Mutating a nanobody against an Arsenicicoccus AMIN-like protein

The binder, a nanobody, covers a largely nonpolar patch of strands and adjoining loops on an AMIN-like domain-containing protein from Arsenicicoccus. All structures and outcomes here come from a prediction model and may not match real binding.

Target: MSALTRRLAAATTALAAVGAVSVTTLPAADAATSCRVRWGSQNKAINLSSPVTGTPVADLRTGHHACYDRVVFELKGRTGATVAGYVGTARSPQVIAVGSRTNLVPMGVKPGQALPTRFSTVRGVVYAGKVDGLDAVGIVTRARLPYRVFVVKGPGANNRVVVDVAHRW

Starting binder: QVQLVESGGGLVRPGGSLRLSCAASGSPFILSRMGWYRQAPGKQRELVARILFGILTTYADSVKGRFTISRDNAKNAVYLQMNSLKPEDTAVYYCNAGNFLSLTQDYWGQGTQVTVSS

The predicted pose of the binder on its target:
Amino acid sequence: MSALTRRLAAATTALAAVGAVSVTTLPAADAATSCRVRWGSQNKAINLSSPVTGTPVADLRTGHHACYDRVVFELKGRTGATVAGYVGTARSPQVIAVGSRTNLVPMGVKPGQALPTRFSTVRGVVYAGKVDGLDAVGIVTRARLPYRVFVVKGPGANNRVVVDVAHRW
Amino acid sequence: QVQLVESGGGLVRPGGSLRLSCAASGSPFILSRMGWYRQAPGKQRELVARILFGILTTYADSVKGRFTISRDNAKNAVYLQMNSLKPEDTAVYYCNAGNFLSLTQDYWGQGTQVTVSS
Repeated sequence: MSALTRRLAAATTALAAVGAVSVTTLPAADAATSCRVRWGSQNKAINLSSPVTGTPVADLRTGHHACYDRVVFELKGRTGATVAGYVGTARSPQVIAVGSRTNLVPMGVKPGQALPTRFSTVRGVVYAGKVDGLDAVGIVTRARLPYRVFVVKGPGANNRVVVDVAHRW
Repeated sequence: QVQLVESGGGLVRPGGSLRLSCAASGSPFILSRMGWYRQAPGKQRELVARILFGILTTYADSVKGRFTISRDNAKNAVYLQMNSLKPEDTAVYYCNAGNFLSLTQDYWGQGTQVTVSS
């Protein structure tokens, strides 16, 4: 047996001695199986009382995570009143519309421009321009899924508006 | 197709109150933008109040503090509470609705008359 096989056997023996009952009797609950969230798919809002308007955007980015896909609007300052909700019909693509009294895209992004996103849940992020006095973005999702909207401080004087879309109910 | 049905207009004395109602009938989905416009004789139609997603409100400066828009998402309905009414509020009030991203058509009601007079 190789040195690697003995090291694995020793680690397995120690784990079996401590966790033998736990490994054989516990359900296979890992991070992937615990992705059920309680966010819901209803309309959401943040900062409704904020008077802040027009804060510039430093960045608009997306990321894939184990339990959700994330869209981040990084603002060069304070966040403003922001609303989100699903729009469209059962037969159309599912879109979370995001509207804000601040900017949601960097300068120079034009209405109709999209981020190329090929994630399992967030399928696209499209700038819609100014709609009803709000900067507006559509987040295309594979289905009507739970999502959350929140603010994270930083980096520095920036703030990040975050939209997470869960992979499942 | 979607039809907007308005009610609650009428004649009221200055300082009085009215409540307008508008419901979207025949809609296969909840409309994310609902609101009220008004048009007085000889004037352009102007926004009075709008509510997005049943949450974010916008008011014309001339009505702030006197008018309140609200929405019942389950009923696809919007309401306008009009307090401290003035003769200048005399107009036809129109319900308007659609989706926030506006890739679908906007819908308009037929209008309801509000008259504020001694």

Numbering runs sequentially along each chain, not by an antibody scheme. Mutations are always in the binder, and the residues they touch are the target's. The baseline is the best design so far.

1. Q: Binder Ser32, in CDR1, grazes target Val87. Would serine 32 to threonine make the binder better? A: Probably not; it looks about the same, so the baseline stays. Threonine brushes Tyr86 and Val87, apparently too lightly to matter.

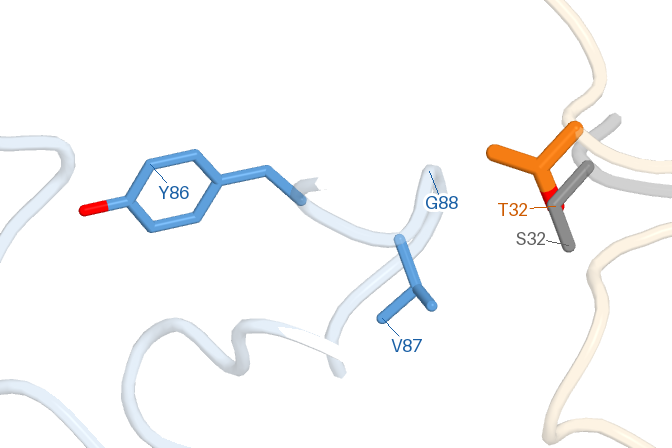
Serine 32 to threonine near target Tyr86 and Val87, with the old side chain gray, the new orange and the target blue. Dashes in these pictures mark polar contacts in a single prediction; the discussion ignores those that don't recur across predictions.

2. Q: Binder Arg50, in CDR2, packs against target Asp132, forms a salt bridge with it and hydrogen-bonds to its backbone. Does arginine 50 to lysine raise predicted binding? A: No; it is essentially flat, and arginine stays. Lysine loses the packing but keeps both polar interactions, suggesting that either positive side chain serves.

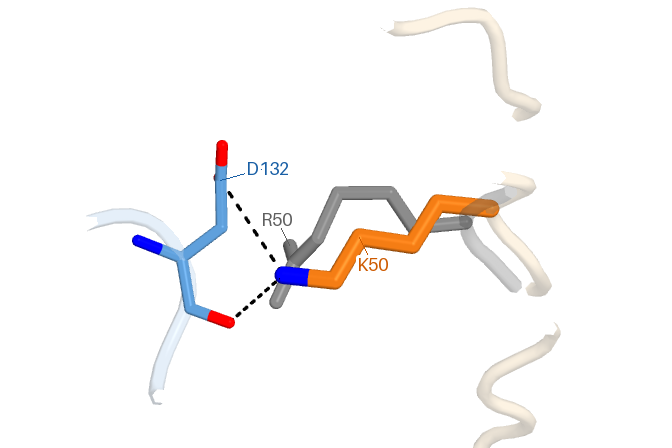
Arginine 50 to lysine beside target Asp132.

3. Q: Binder Ser32 grazes target Val87. In CDR2, Phe53 contacts Asn43, Val83, Ala84, Gly85 and Val87, and Leu56 contacts Val83 and Leu134. Would a variant combining serine 32 to threonine, phenylalanine 53 to leucine and leucine 56 to proline beat the baseline? A: Probably not; it is predicted to fall far short. The pose shifts, Leu53 lacks the former backbone hydrogen bond to Asn43, and binder Ile55 leaves Asn43, Lys44 and Ala45. Pro56 trades its packing for a backbone bond to Arg101. Proline may distort the loop, but its effect is not isolated.

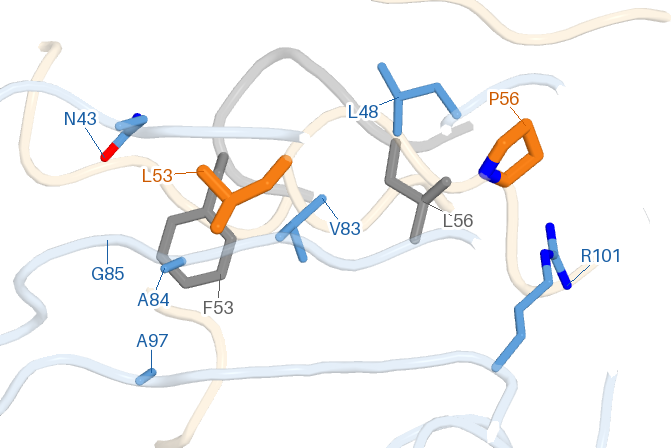
Phenylalanine 53 to leucine and leucine 56 to proline, with target Asn43, Val83 and Arg101.

4. Q: Binder Leu52 touches target Leu134, Phe53 lies across Asn43 and Val83 to Gly85, and CDR3's Phe100 contacts Gly99, Val131, Leu134 and Ala136. Is it correct that leucine 52 to isoleucine, phenylalanine 53 to leucine and phenylalanine 100 to leucine together outperform the baseline? A: Correct, as predicted; all three enter the baseline. Ile52 keeps Leu134, Leu53 keeps the Asn43 backbone bond, and Leu100 meets Ala97 and Ala136. Binder Arg33 gains Val131, while binder Leu101 gains Ala128 and Gly138. Smaller side chains may let their neighbors settle closer, though the credit cannot be divided.

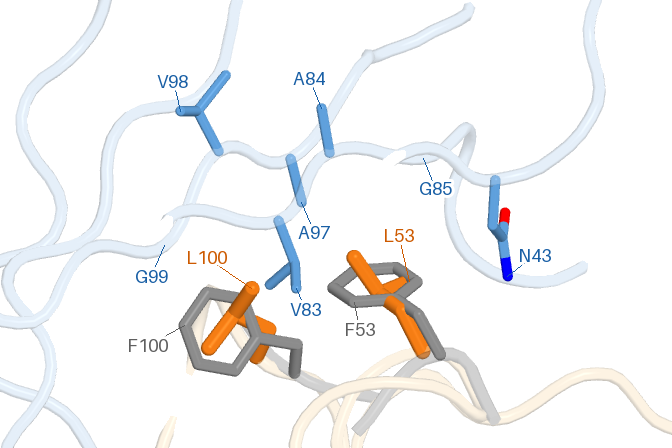
Phenylalanines 53 and 100 to leucine, with target Asn43, Val83 and Ala97.

5. Q: Binder Leu100 rests on target Ala97 and Ala136. Is the predicted effect of leucine 100 to valine on affinity enhancing, neutral or detrimental? A: Detrimental, so leucine stays. Valine only skims Ala97, Val131 and Ala136, and binder Arg33 loses Val131. Valine is probably too short to reach these small alanines properly.

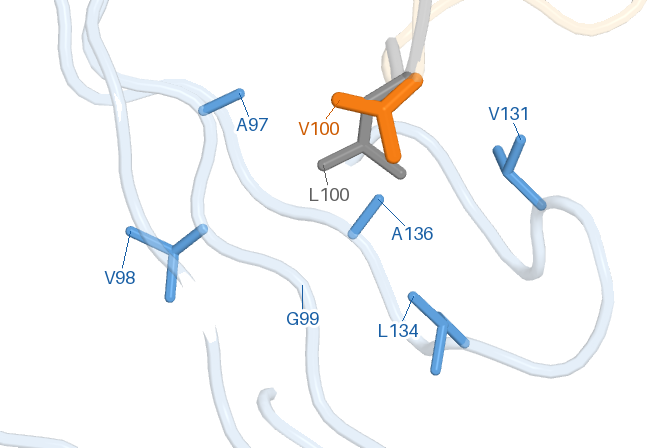
Leucine 100 to valine near target Ala97, Val131 and Ala136.

6. Q: Binder Leu53 contacts target Asn43 and Val83 to Gly85; Leu56 contacts Leu48, Val83, Arg101 and Leu134; Leu100 contacts Ala97 and Ala136. Would leucine 53 to phenylalanine, leucine 56 to serine and leucine 100 to isoleucine be a gain or a loss? A: A large predicted loss, with no reliable placement of the binder. Small, polar serine may leave a nonpolar gap, but the other mutations could contribute.

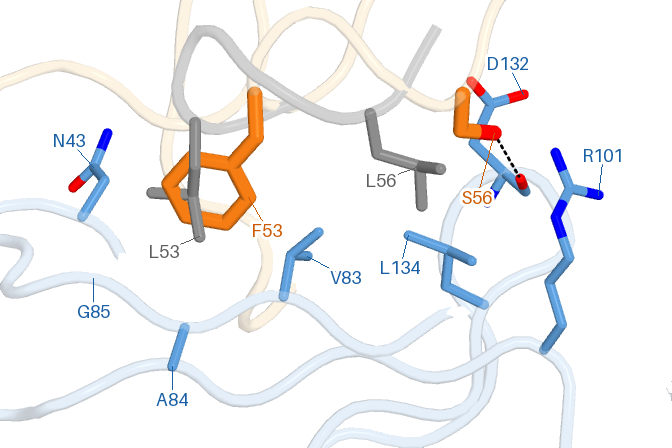
Leucine 53 to phenylalanine and leucine 56 to serine, with target Asn43, Val83 and Leu134.

7. Q: Binder Ser32 still only grazes target Val87. Would serine 32 to aspartate make the binder better? A: Probably, yes, and Asp32 joins the baseline. It packs against Val87, and binder Leu100 gains Leu134, although binder Leu103 loses Val131. Aspartate finds no charged partner on the target, so the contacts explain the gain only partly.

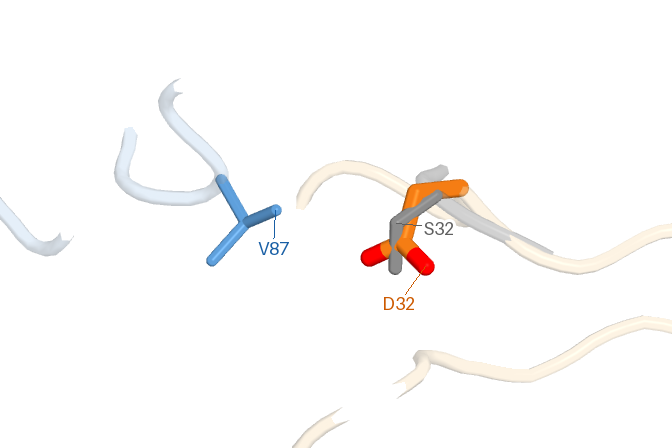
Serine 32 to aspartate beside target Val87.

8. Q: Binder Leu56 contacts target Leu48, Val83, Arg101 and Leu134. In CDR3, Leu101 covers Ala97, Ala128 and Ala136 to Gly138, while Leu103 skims Val87. Do leucine 56 to isoleucine, leucine 101 to tyrosine and leucine 103 to phenylalanine raise predicted binding? A: No; they lower it sharply. Tyr101 reaches Val95 and Val126, and Phe103 reaches Ala128, Gly129 and Val131. However, Ile56 loses Leu48 and Arg101, and binder Thr58 loses its hydrogen bond to target Arg101. The new rings may gain contacts at the expense of CDR2's fit.

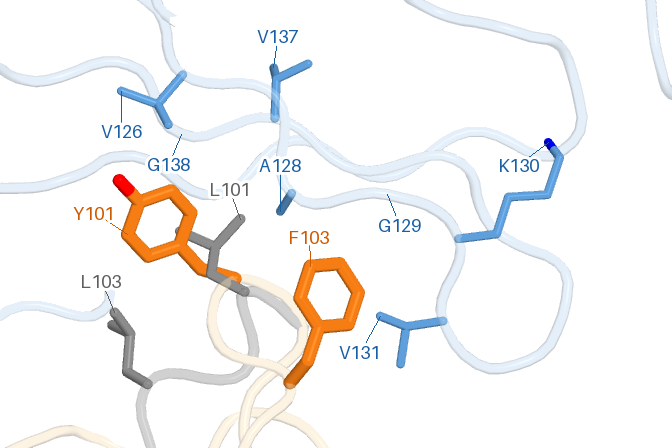
Leucine 101 to tyrosine and leucine 103 to phenylalanine, with target Val126, Ala128 and Val131.

9. Q: Binder Asp32 sits against target Val87. If built, would the aspartate 32 to leucine variant beat the baseline? A: Probably not; it is expected to fall far short. Leucine still packs on Val87, but binder Arg33 loses Val131, Thr58 loses its bond to Arg101, and Leu100 loses Leu134. Position 32 seems to influence how the wider interface sits, which a greasier side chain does not help.

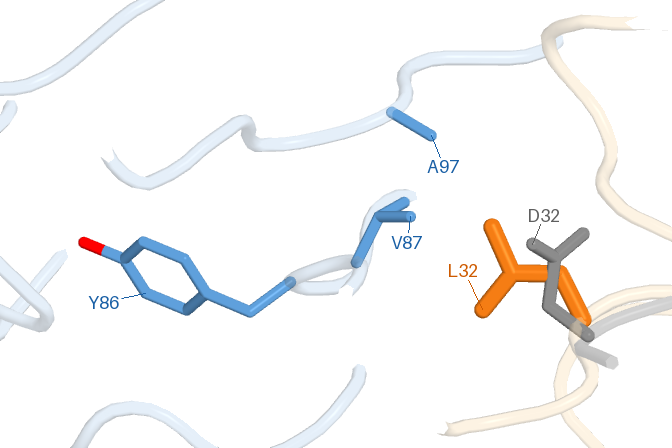
Aspartate 32 to leucine near target Tyr86, Val87 and Ala97.

10. Q: Binder Arg50 pairs with target Asp132, Ile52 touches Leu134, and Ile55 contacts Asn43, Lys44, Ala45, Leu48 and Val83. Is it correct that arginine 50 to threonine, isoleucine 52 to threonine and isoleucine 55 to valine outperform the baseline? A: Incorrect; the variant is predicted to underperform badly. Thr52 keeps Leu134, but Thr50 cannot form the salt bridge, Val55 makes only glancing contacts, and binder Arg33 stops packing on Asp132. Lost charge and lost reach are both plausible causes.

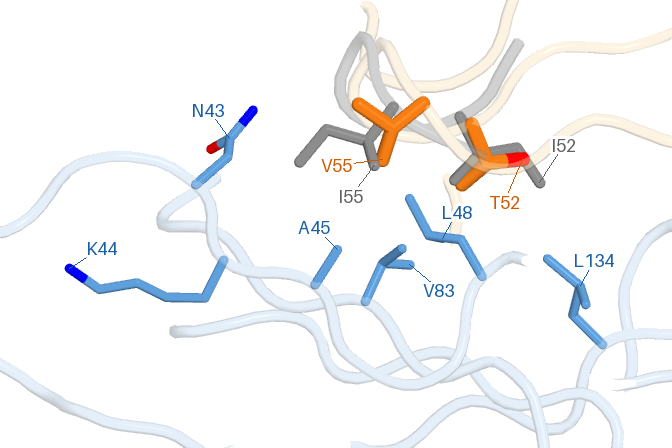
Isoleucine 55 to valine and isoleucine 52 to threonine, with target Ala45, Val83 and Leu134.

11. Q: Binder Arg50 pairs with target Asp132, while Leu53 and Ile55 both contact Asn43 and Val83. Are arginine 50 to lysine, leucine 53 to aspartate and isoleucine 55 to phenylalanine enhancing, neutral or detrimental? A: Strongly detrimental in the model, which yields no trustworthy complex. Lysine alone was tolerated earlier, so suspicion falls on the charge at 53 or the bulk at 55.

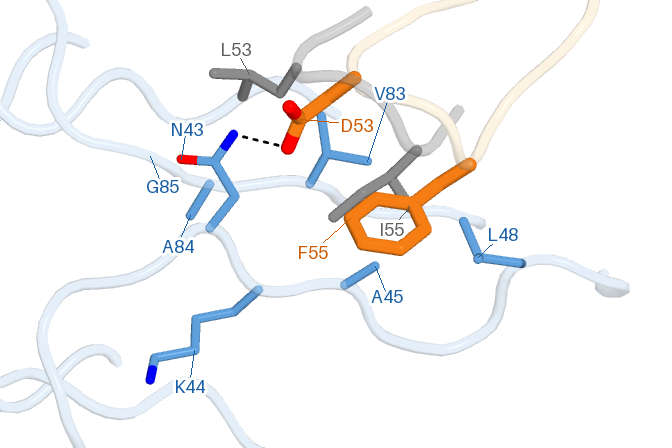
Isoleucine 55 to phenylalanine and leucine 53 to aspartate, with target Asn43, Ala45 and Val83.

12. Q: Binder Leu53 packs on target Asn43, Val83, Ala84 and Gly85, with a backbone bond to Asn43. Would leucine 53 to arginine be a gain or a loss? A: A large predicted loss. Arginine adds hydrogen bonds to Asn43 and the Tyr86 backbone but loses Ala84. Those bonds probably do not repay the cost of burying a charge on a largely nonpolar surface.

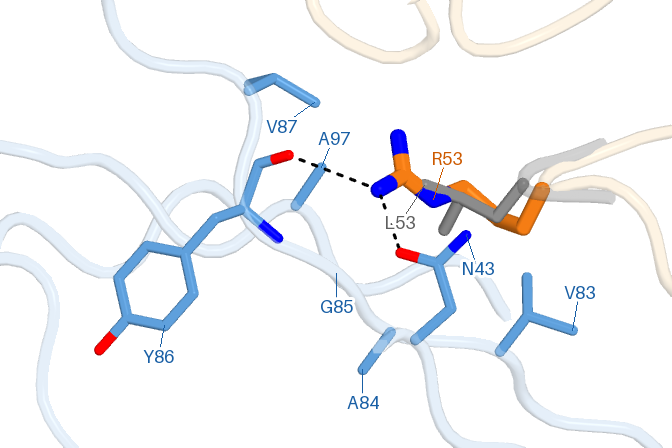
Leucine 53 to arginine among target Asn43, Val83, Ala84 and Tyr86.

13. Q: Binder Thr57 hydrogen-bonds through its backbone to target Arg101, and Ser102 brushes Val131. Would threonine 57 to tyrosine with serine 102 to threonine make the binder better? A: Probably not; it looks far worse. Tyr57 holds no stable contact and Thr102 still only brushes Val131, though binder Leu103 gains Pro111 and Ala128. The lost backbone bond is a likely cause, not tested separately.

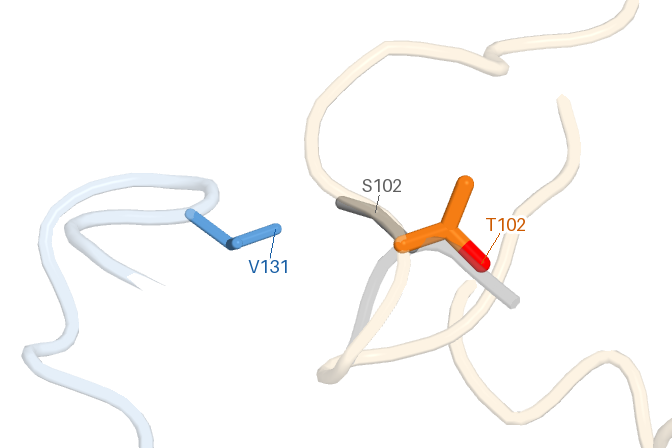
Serine 102 to threonine beside target Val131.

14. Q: Binder Ile55 contacts target Asn43, Lys44, Ala45, Leu48 and Val83, and Leu103 skims Val87. Do isoleucine 55 to leucine and leucine 103 to proline raise predicted binding? A: They do, and both enter the baseline. Leu55 keeps only Asn43, Lys44 and Ala45, Pro103 packs on Val131, and binder Leu100 loses Leu134. Proline may steady CDR3, but the contacts do not clearly explain the gain, and neither mutation is tested alone.

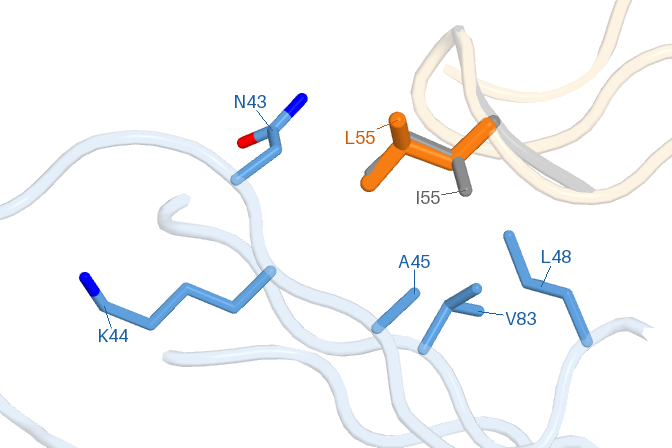
Isoleucine 55 to leucine near target Asn43, Lys44 and Ala45.

15. Q: Binder Leu53 contacts target Asn43 and Val83 to Gly85, Leu55 contacts Asn43 to Ala45, and Leu56 contacts Leu48, Val83 and Leu134. Would a variant with leucine 53 to proline, leucine 55 to glycine and leucine 56 to tyrosine beat the baseline? A: Probably not; it is predicted to fall far short, with no dependable binding position. Proline cannot donate a backbone hydrogen bond, glycine lacks a side chain and tyrosine adds bulk; any could disrupt CDR2.

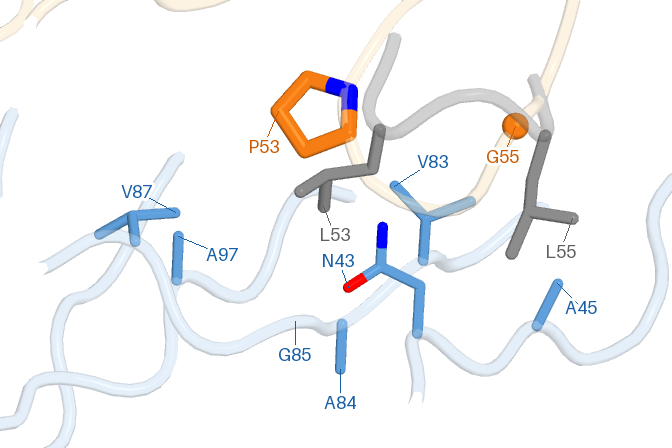
Leucine 53 to proline and leucine 55 to glycine, overlaid on the earlier design's pose near target Asn43, Ala45 and Val83.

The best design comes from trial 14 and carries Asp32, Ile52, Leu53, Leu55, Leu100 and Pro103. It is predicted to be far better than the start, with a confidently modelled interface.

Final binder: QVQLVESGGGLVRPGGSLRLSCAASGSPFILDRMGWYRQAPGKQRELVARIILGLLTTYADSVKGRFTISRDNAKNAVYLQMNSLKPEDTAVYYCNAGNLLSPTQDYWGQGTQVTVSS

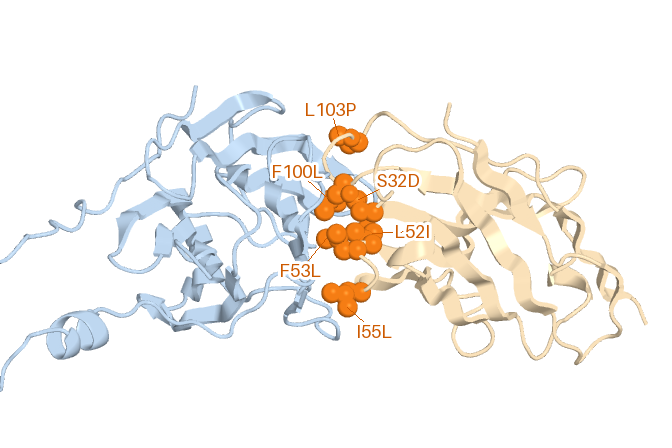
The final complex, with the target pale blue, the binder pale orange and side chains differing from the start as orange spheres.

For this target, the predictions favor medium-sized aliphatic side chains at binder positions 52, 53, 55 and 56, covering target Asn43 to Ala45, Leu48, Val83 to Gly85 and Leu134. In CDR3, they favor leucines at 100 and 101 over the strands around target Ala97 and Ala136, with Pro103 against Val131. Around this core, binder Arg33 and Arg50 pair with target Asp132, binder Thr57 and Thr58 hydrogen-bond to target Arg101, and binder Asp32 meets target Val87.

The predictions argue against arginine at binder position 53, leucine at 32 and valine at 100. Less certainly, because these changes come in groups, they disfavor removing the charge at 50, replacing Leu56 or Thr57, and adding aromatic bulk to CDR3. Extra contacts alone do not guarantee better predicted binding.